Side-chain replacements in an antibody against a DUF3562 domain

The target is a DUF3562 domain-containing protein from a Betaproteobacteria bacterium.

Target sequence, possibly one domain of the protein: MQTPYENRDEEAFHQSVVNALAEEIRQPVENVRIVYESEFARLKSRAKVKNYLALLTSRRTREKLLGKPSE

Starting antibody Fv, numbered sequentially along each chain: VH: EVQLVESGGGLVQPGGSLRLSCAASGFTISFYYMHWVRQAPGKGLEWVASIFALGGPTYYADSVKGRFTISADTSKNTAYLQMNSLRAEDTAVYYCAREDIEIGGREIIVMEYWGQGTLVTVSS VL: DIQMTQSPSSLSASVGDRVTITCRASQSIGNYLAWYQQKPGKAPKLLIYSASNLASGVPSRFSGSRSGTDFTLTISSLQPEDFATYYCQQTFNSSLTYTFGQGTKVEIK

Predicted complex (target, then binder):
Amino acid sequence: MQTPYENRDEEAFHQSVVNALAEEIRQPVENVRIVYESEFARLKSRAKVKNYLALLTSRRTREKLLGKPSE
Amino acid sequence: EVQLVESGGGLVQPGGSLRLSCAASGFTISFYYMHWVRQAPGKGLEWVASIFALGGPTYYADSVKGRFTISADTSKNTAYLQMNSLRAEDTAVYYCAREDIEIGGREIIVMEYWGQGTLVTVSS
Amino acid sequence: DIQMTQSPSSLSASVGDRVTITCRASQSIGNYLAWYQQKPGKAPKLLIYSASNLASGVPSRFSGSRSGTDFTLTISSLQPEDFATYYCQQTFNSSLTYTFGQGTKVEIK
């Protein structure tokens, strides 16, 4: 199974984010992971400051799964 | 509403230790970078440390590396700054802050929310 | 490390004056610069993000601009509540090693 992560440390970090996000929004971990990894891959090549990918990806994943309000 | 409340400041001798707490409400710290910024009396702002609260990367100013440790307990929605080997020049008000990285779909980086600070005095 | 050089360190002004404060970055930081206002005994308050955008609730007399690595905060007509210390902060460093300018204290003449 192909993931968007470059190495095991990156994968482990983002999986911990996925698990925590799933608990917060009360969604199945696998559903959160699918959306999260799709958003991460989409954002990774475009983000100017890559240290914020976990934060941005989490925000976008929450929005997609919960139907975010307009800003 | 987003609120940050610092605690744990006080008077300590040089070489001593303190742990500061930043209790957050109105958001889940797990998905944010949390920051400590200090201000010595009559002086400017100095960034100290940052953490992605969910066990993520930590970053330190050169002036505190090896002496301070930033950490977070997501179950308590609280960030911490463990300060060891304290020196007189560490005397300051310590603020915690949360950054916002997107407003209106535009990628930004800004410390929008700050606590009111906790005073640390390092004195013989 | 990116150095932020803020000037002046202090200034005296009267209500109604136009006040200009400058920060210079030691290297290019794009628009990743914020301005903060701080009154004695209070936490800093965000004024400007991304070099030129007003934060919510900030009066329109405040404005920010960039020319290369030079950044300017302008208060078009100084008000009594604007007497405070102002800081710039670069937020470009990819390692999250933020740097503040030294601050500019704006005092009543």

Every structure and every effect on binding described here is predicted by computation, not measured.

Problem. In the starting antibody, the first parent, heavy Phe52 in CDR-H2 lies against target Phe13, Ala54 and Leu55. What follows from changing Phe52 to Trp?

Solution. The result is a large predicted gain, and this mutant becomes the parent. Trp52 keeps target Ala54 and Leu55, leaves Phe13 and reaches Val17 and Ser58. Elsewhere, heavy Tyr32 meets target Arg59 and heavy Ile103 meets target Leu56, while heavy Tyr33 loses a hydrogen bond to the target Asn51 backbone. The broad indole probably covers this mostly nonpolar helical surface more fully.

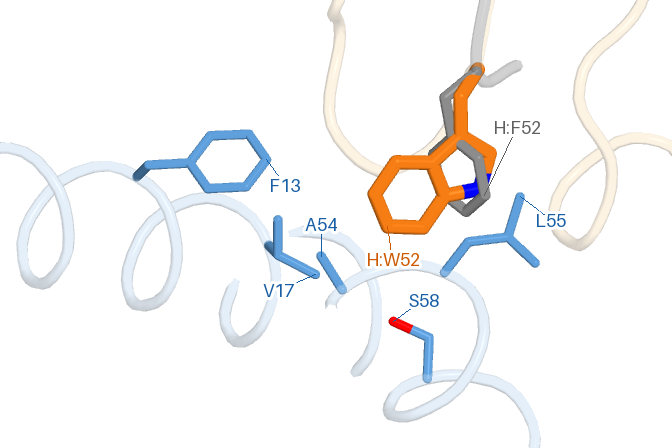
Heavy Phe52 (gray, old binder laid onto the new pose) to Trp (orange), with target Phe13, Val17, Ala54, Leu55 and Ser58 in blue. Dashes in these pictures mark polar contacts in a single prediction; the discussion ignores those that don't recur across predictions.

Problem. Nearby, heavy Leu54 now rests on target Ala20, Leu21 and Glu24. How does Leu54 to Asn fare?

Solution. Predicted affinity is far lower, and the parent stays. The mutant cannot be placed reliably on the target, so its contacts are unknown. A polar amide is probably a poor cover for the nonpolar Ala20 and Leu21.

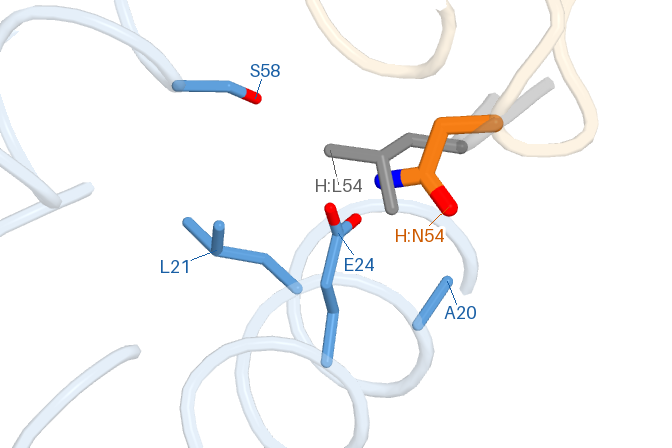
Heavy Leu54 to Asn, with target Ala20, Leu21, Glu24 and Ser58.

Problem. Heavy Tyr33 in CDR-H1 sits against target Tyr52 and Leu55. What does Tyr33 to Trp do?

Solution. The modelled interface deteriorates, and the replacement is dropped. Trp33 touches the same residues, but light Asn93 no longer lies against target Tyr52. The larger ring may crowd the place where heavy and light chains meet that tyrosine.

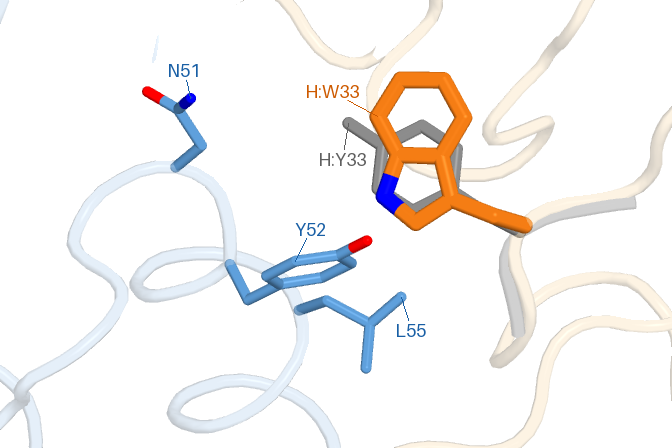
Heavy Tyr33 to Trp, with target Asn51, Tyr52 and Leu55.

Problem. Heavy Leu54 touches acidic Glu24 on the target as well as Ala20 and Leu21. What is the effect of Leu54 to Arg?

Solution. This is a large predicted loss, so leucine remains. No dependable binding arrangement emerges. Arginine could in principle pair with Glu24, but together with the asparagine result, this suggests that nonpolar contact matters more here.

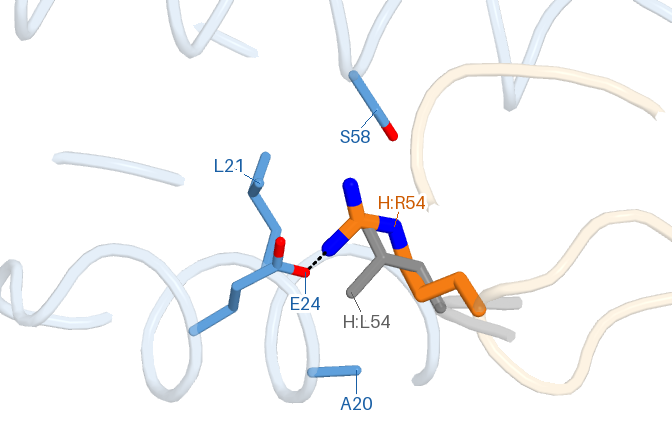
Heavy Leu54 to Arg, with target Ala20, Leu21, Glu24 and Ser58.

Problem. Heavy Trp52 spans target Val17, Ala54, Leu55 and Ser58. What happens with Trp52 to Met?

Solution. Predicted affinity is lower, and the parent keeps tryptophan. Met52 holds the nonpolar partners but loses Ser58. Heavy Tyr33 regains its bond to the target Asn51 backbone, heavy Glu102 forms a salt bridge with target Arg60, and heavy Ile101 trades its backbone hydrogen bond to target Arg59 for packing. Heavy Ile103 leaves target Leu56, and light Asn93 loses its hydrogen bond to target Tyr52. A flexible methionine probably adapts to the patch but fills less of it.

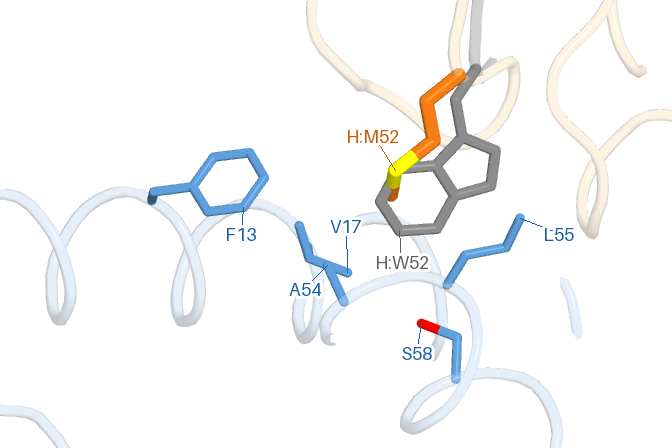
Heavy Trp52 to Met, with target Phe13, Val17, Ala54, Leu55 and Ser58.

Problem. Light Asn93 in CDR-L3 lies against target Tyr52 and hydrogen-bonds to it, and also makes a backbone hydrogen bond with target Asn51. What comes of Asn93 to Arg?

Solution. Predicted affinity is about the same, and the parent stands. Arg93 keeps the backbone bond and exchanges Tyr52 for target Val49. Either the new contact offsets the old ones, or this side chain contributes little.

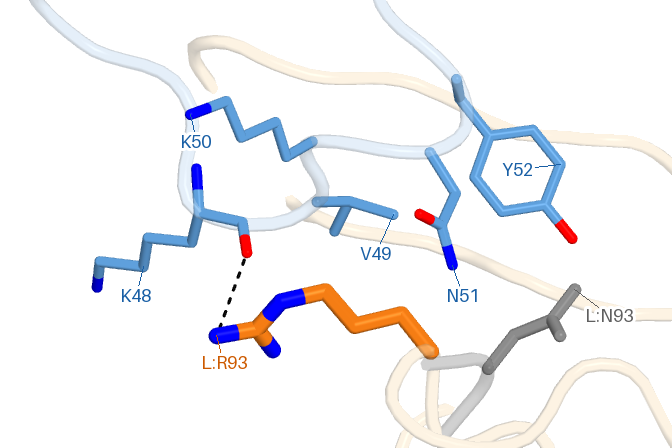
Light Asn93 to Arg, with target Lys48, Val49, Lys50, Asn51 and Tyr52.

Problem. In the same loop, light Leu96 contacts target Asn51 and Tyr52. How does Leu96 to Val compare?

Solution. The modelled interface is neither better nor worse, so leucine is retained. The shorter valine only grazes Tyr52, and light Asn93 loses its hydrogen bond to that residue. These light-chain contacts appear to carry little weight.

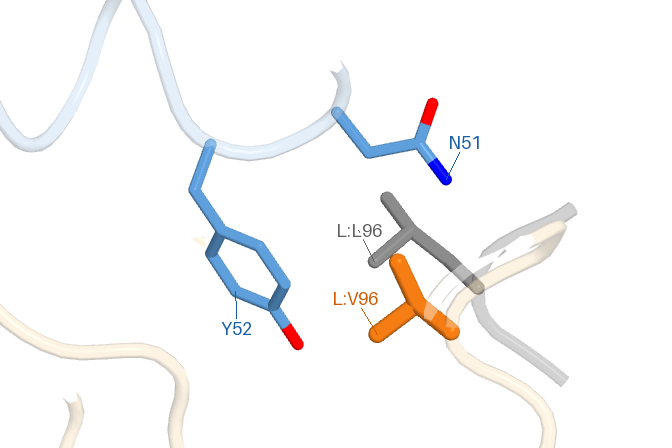
Light Leu96 to Val, with target Asn51 and Tyr52.

Problem. Heavy Ile101 in CDR-H3 nestles against target Tyr52 and Leu56 and has a backbone hydrogen bond with target Arg59. What does Ile101 to Val change?

Solution. There is no clear predicted gain or loss, and the parent is kept. Val101 gives up Leu56 but preserves the Tyr52 contact and the backbone bond. Both side chains are branched and nonpolar, and the extra carbon of isoleucine seems dispensable.

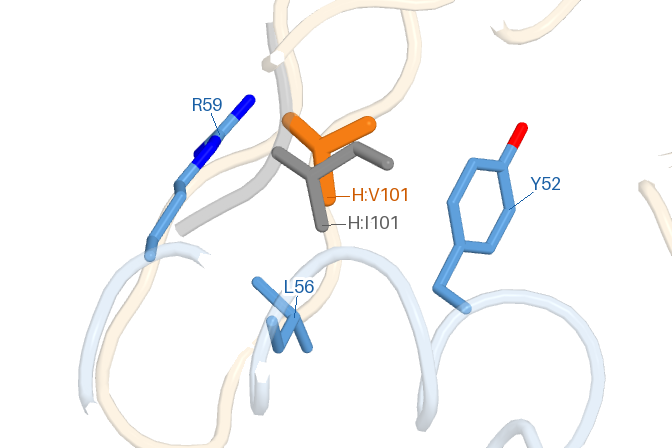
Heavy Ile101 to Val, with target Tyr52, Leu56 and Arg59.

Problem. Heavy Phe31 in CDR-H1 contacts target Leu21, Glu24, Ser58, Arg59 and Arg62, with a backbone hydrogen bond to Arg59. What is the outcome of Phe31 to Trp?

Solution. A predicted loss follows, and phenylalanine stays. Trp31 reaches target Ile25 and keeps the backbone bond, but stops packing against Arg59. Heavy Tyr32 and Ile101 also lose their hold on Arg59, and heavy Ile103 leaves target Leu56, although heavy Glu102 gains a salt bridge to target Arg60. The bulkier ring probably disturbs the fit of neighbouring residues along this helix.

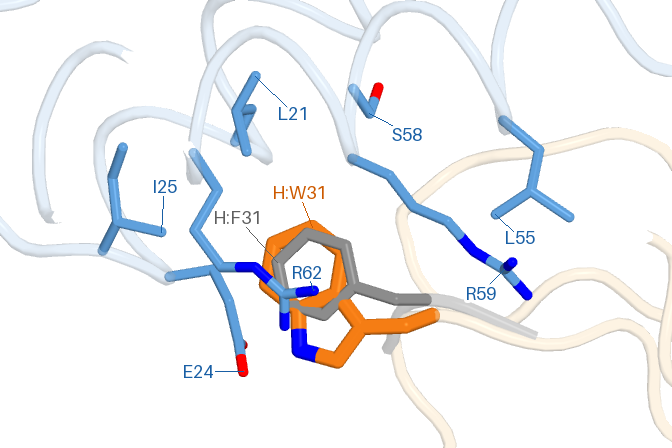
Heavy Phe31 to Trp, with target Leu21, Glu24, Ile25, Ser58, Arg59 and Arg62.

Problem. Heavy Pro57 in CDR-H2 touches target Phe13. What follows from Pro57 to Leu?

Solution. Predicted affinity is higher, and this mutant, which also carries heavy Trp52, becomes the parent. Leu57 still touches only Phe13, so the contacts alone do not explain the gain. Leucine may cover the aromatic ring better, or removing proline may let the loop settle.

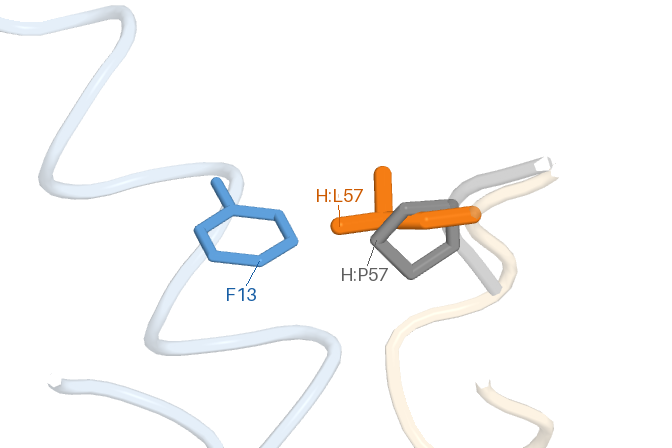
Heavy Pro57 to Leu, with target Phe13.

Problem. Heavy Ile103 in CDR-H3 leans on target Leu56. What does Ile103 to Asp do?

Solution. Predicted affinity hardly moves, and the replacement is not carried forward. Asp103 loses Leu56 and sits near the similarly charged target Glu63. Heavy Ser30 stops packing against target Glu24, as does heavy Glu107 against target Val49. These changes look unfavorable and do not explain the neutral result, though an exposed position could soften the repulsion.

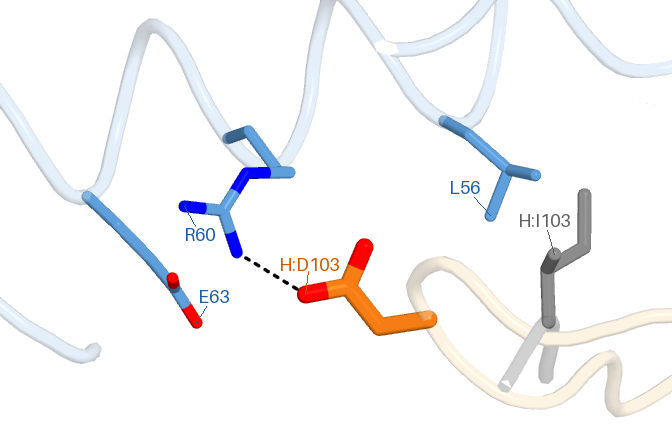
Heavy Ile103 to Asp, the old binder laid onto the new pose, with target Leu56, Arg60 and Glu63.

Problem. Heavy Glu102 bridged to target Arg60 in the starting antibody but has no persistent partner in the parent. How does Glu102 to Asp fare?

Solution. The modelled interface is essentially unchanged, and the parent stands. Asp102 also makes no lasting contact with the target. Shortening a side chain that probably faces solvent, while keeping its charge, should matter little.

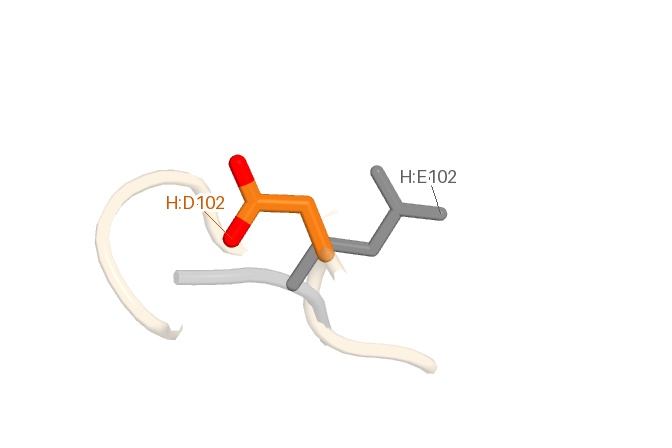
Heavy Glu102 to Asp, with no target residue near enough to be drawn.

Problem. The ring of heavy Tyr33 still meets target Tyr52 and Leu55. What happens with Tyr33 to Ala?

Solution. The modelled interface deteriorates sharply, so tyrosine is kept. Ala33 loses Tyr52 and only brushes Leu55. Removing the ring probably leaves a gap against these side chains. Since tryptophan also gave a predicted loss, the space seems suited to a single ring.

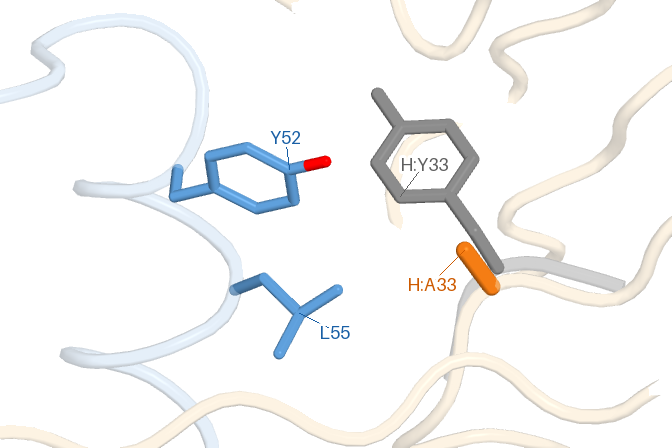
Heavy Tyr33 to Ala, with target Tyr52 and Leu55.

Problem. In this parent, heavy Trp52 covers target Val17, Ala54 and Leu55. What is the effect of Trp52 to Arg?

Solution. Predicted affinity is much lower, and the mutant is discarded. The model finds no trustworthy placement for it. Arginine is long, but it would presumably bury a charge against nonpolar residues that cannot compensate for it.

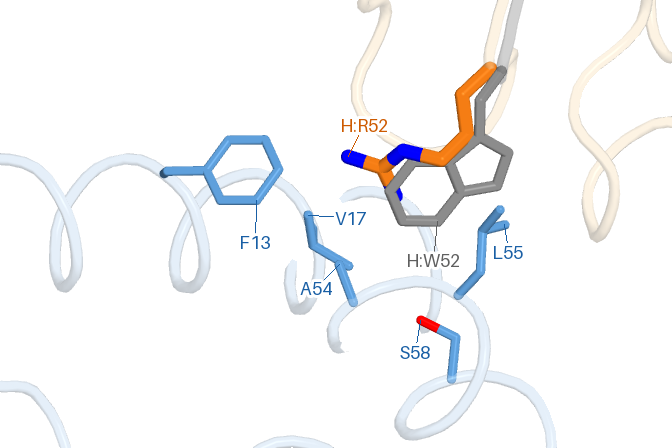
Heavy Trp52 to Arg, with target Phe13, Val17, Ala54, Leu55 and Ser58.

Problem. Heavy Gly55 in CDR-H2 makes only glancing contact with target Phe13 and Val17. What comes of Gly55 to Thr?

Solution. The replacement brings a predicted loss and is set aside. Thr55 merely skims Val17, and heavy Glu107 comes away from target Val49. Such faint contacts explain little. Glycine may allow a backbone turn or close approach that a branched side chain hinders.

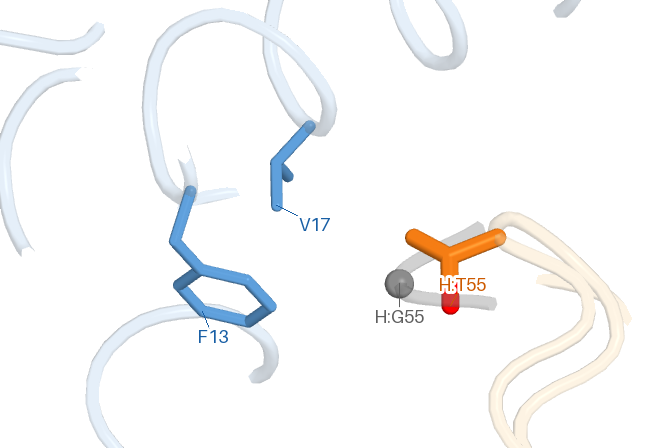
Heavy Gly55 to Thr, with target Phe13 and Val17.

Problem. The indole of heavy Trp52 faces target Val17, Ala54 and Leu55. How does Trp52 to Tyr compare?

Solution. A large predicted loss results, and the parent stays. Heavy Tyr52 keeps target Ala54 and Leu55 and hydrogen-bonds to the Ala54 backbone and to Ser58, but it misses Val17. Heavy Tyr33 bonds to the target Asn51 backbone, while heavy Glu107 leaves target Val49. The new hydrogen bonds apparently cannot make up for reduced nonpolar coverage. Phenylalanine also missed Val17.

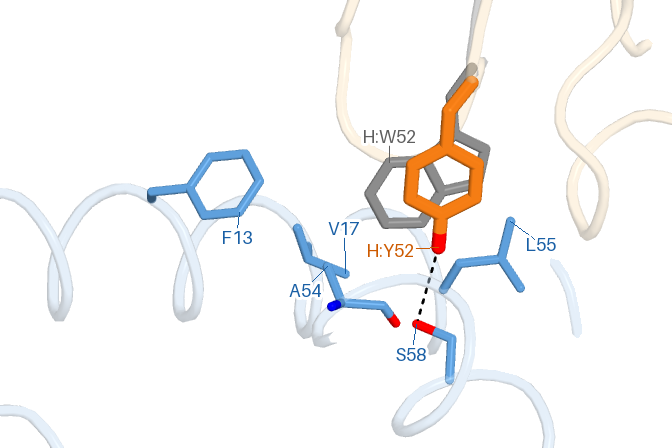
Heavy Trp52 to Tyr, with target Phe13, Val17, Ala54, Leu55 and Ser58.

Problem. Target Val17, Ala54 and Leu55, the partners of heavy Trp52, are all aliphatic. What does Trp52 to Leu do?

Solution. Predicted affinity is far lower, so tryptophan remains. The mutant settles into no reliable arrangement with the target. Being nonpolar is apparently not enough: leucine probably lacks both the breadth of tryptophan and the reach of methionine.

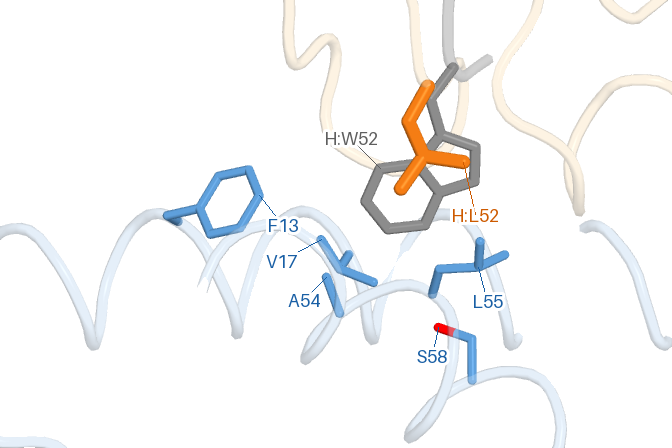
Heavy Trp52 to Leu, with target Phe13, Val17, Ala54, Leu55 and Ser58.

Problem. Heavy Tyr33 presents a ring bearing a hydroxyl to target Tyr52 and Leu55. What follows from Tyr33 to Phe?

Solution. Predicted affinity is about level with that of the parent, which is retained. Phe33 keeps both contacts, although heavy Glu107 loses target Val49. Read alongside alanine and tryptophan, this suggests that ring size matters and the hydroxyl adds little.

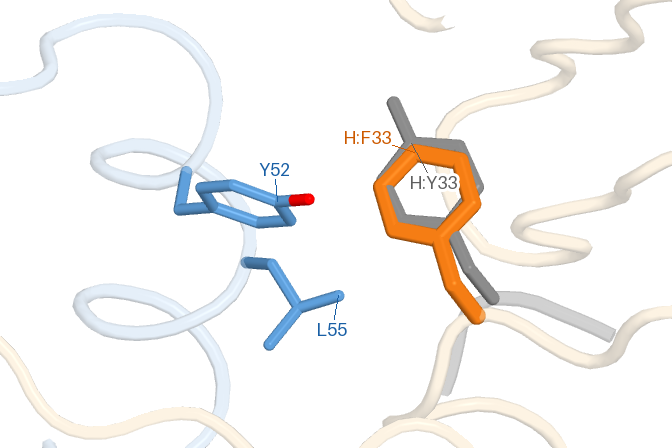
Heavy Tyr33 to Phe, with target Tyr52 and Leu55.

The best design overall carries heavy Phe52 to Trp and heavy Pro57 to Leu. It has a confidently modelled interface and a large predicted gain over the starting antibody.

Final sequence: VH: EVQLVESGGGLVQPGGSLRLSCAASGFTISFYYMHWVRQAPGKGLEWVASIWALGGLTYYADSVKGRFTISADTSKNTAYLQMNSLRAEDTAVYYCAREDIEIGGREIIVMEYWGQGTLVTVSS VL: DIQMTQSPSSLSASVGDRVTITCRASQSIGNYLAWYQQKPGKAPKLLIYSASNLASGVPSRFSGSRSGTDFTLTISSLQPEDFATYYCQQTFNSSLTYTFGQGTKVEIK

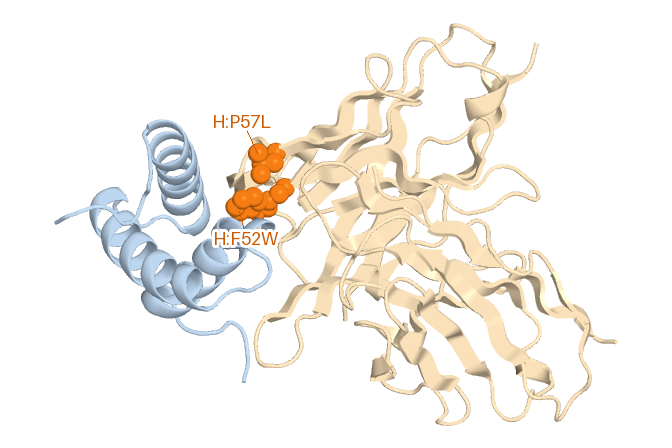
The final complex, with the target pale blue, the antibody pale orange and the side chains that differ from the start as orange spheres.

For this target, the predictions favor close nonpolar coverage of its helices, chiefly by CDR-H1 and CDR-H2. Heavy position 52 does best with tryptophan over target Val17, Ala54 and Leu55, and every alternative tried gives lower predicted affinity. Heavy 54 favors leucine over polar or charged residues against target Ala20 and Leu21. At heavy 57, leucine is preferred to proline beside target Phe13, and at heavy 55, glycine to threonine. Single aromatic rings suit CDR-H1: phenylalanine at heavy 31, between target Leu21 and Arg59, and tyrosine or phenylalanine at heavy 33, against target Tyr52 and Leu55.

Heavy 101, 102 and 103 and light 93 and 96 tolerate the replacements tried, without predicted gain. Heavy Glu99 and light Tyr98 hydrogen-bond to target Tyr52, but their importance is untested. The predictions argue against putting charge on the nonpolar patches, enlarging heavy 31 or 33 to tryptophan, removing the ring at heavy 33, or giving up well-fitted packing for extra hydrogen bonds or a salt bridge.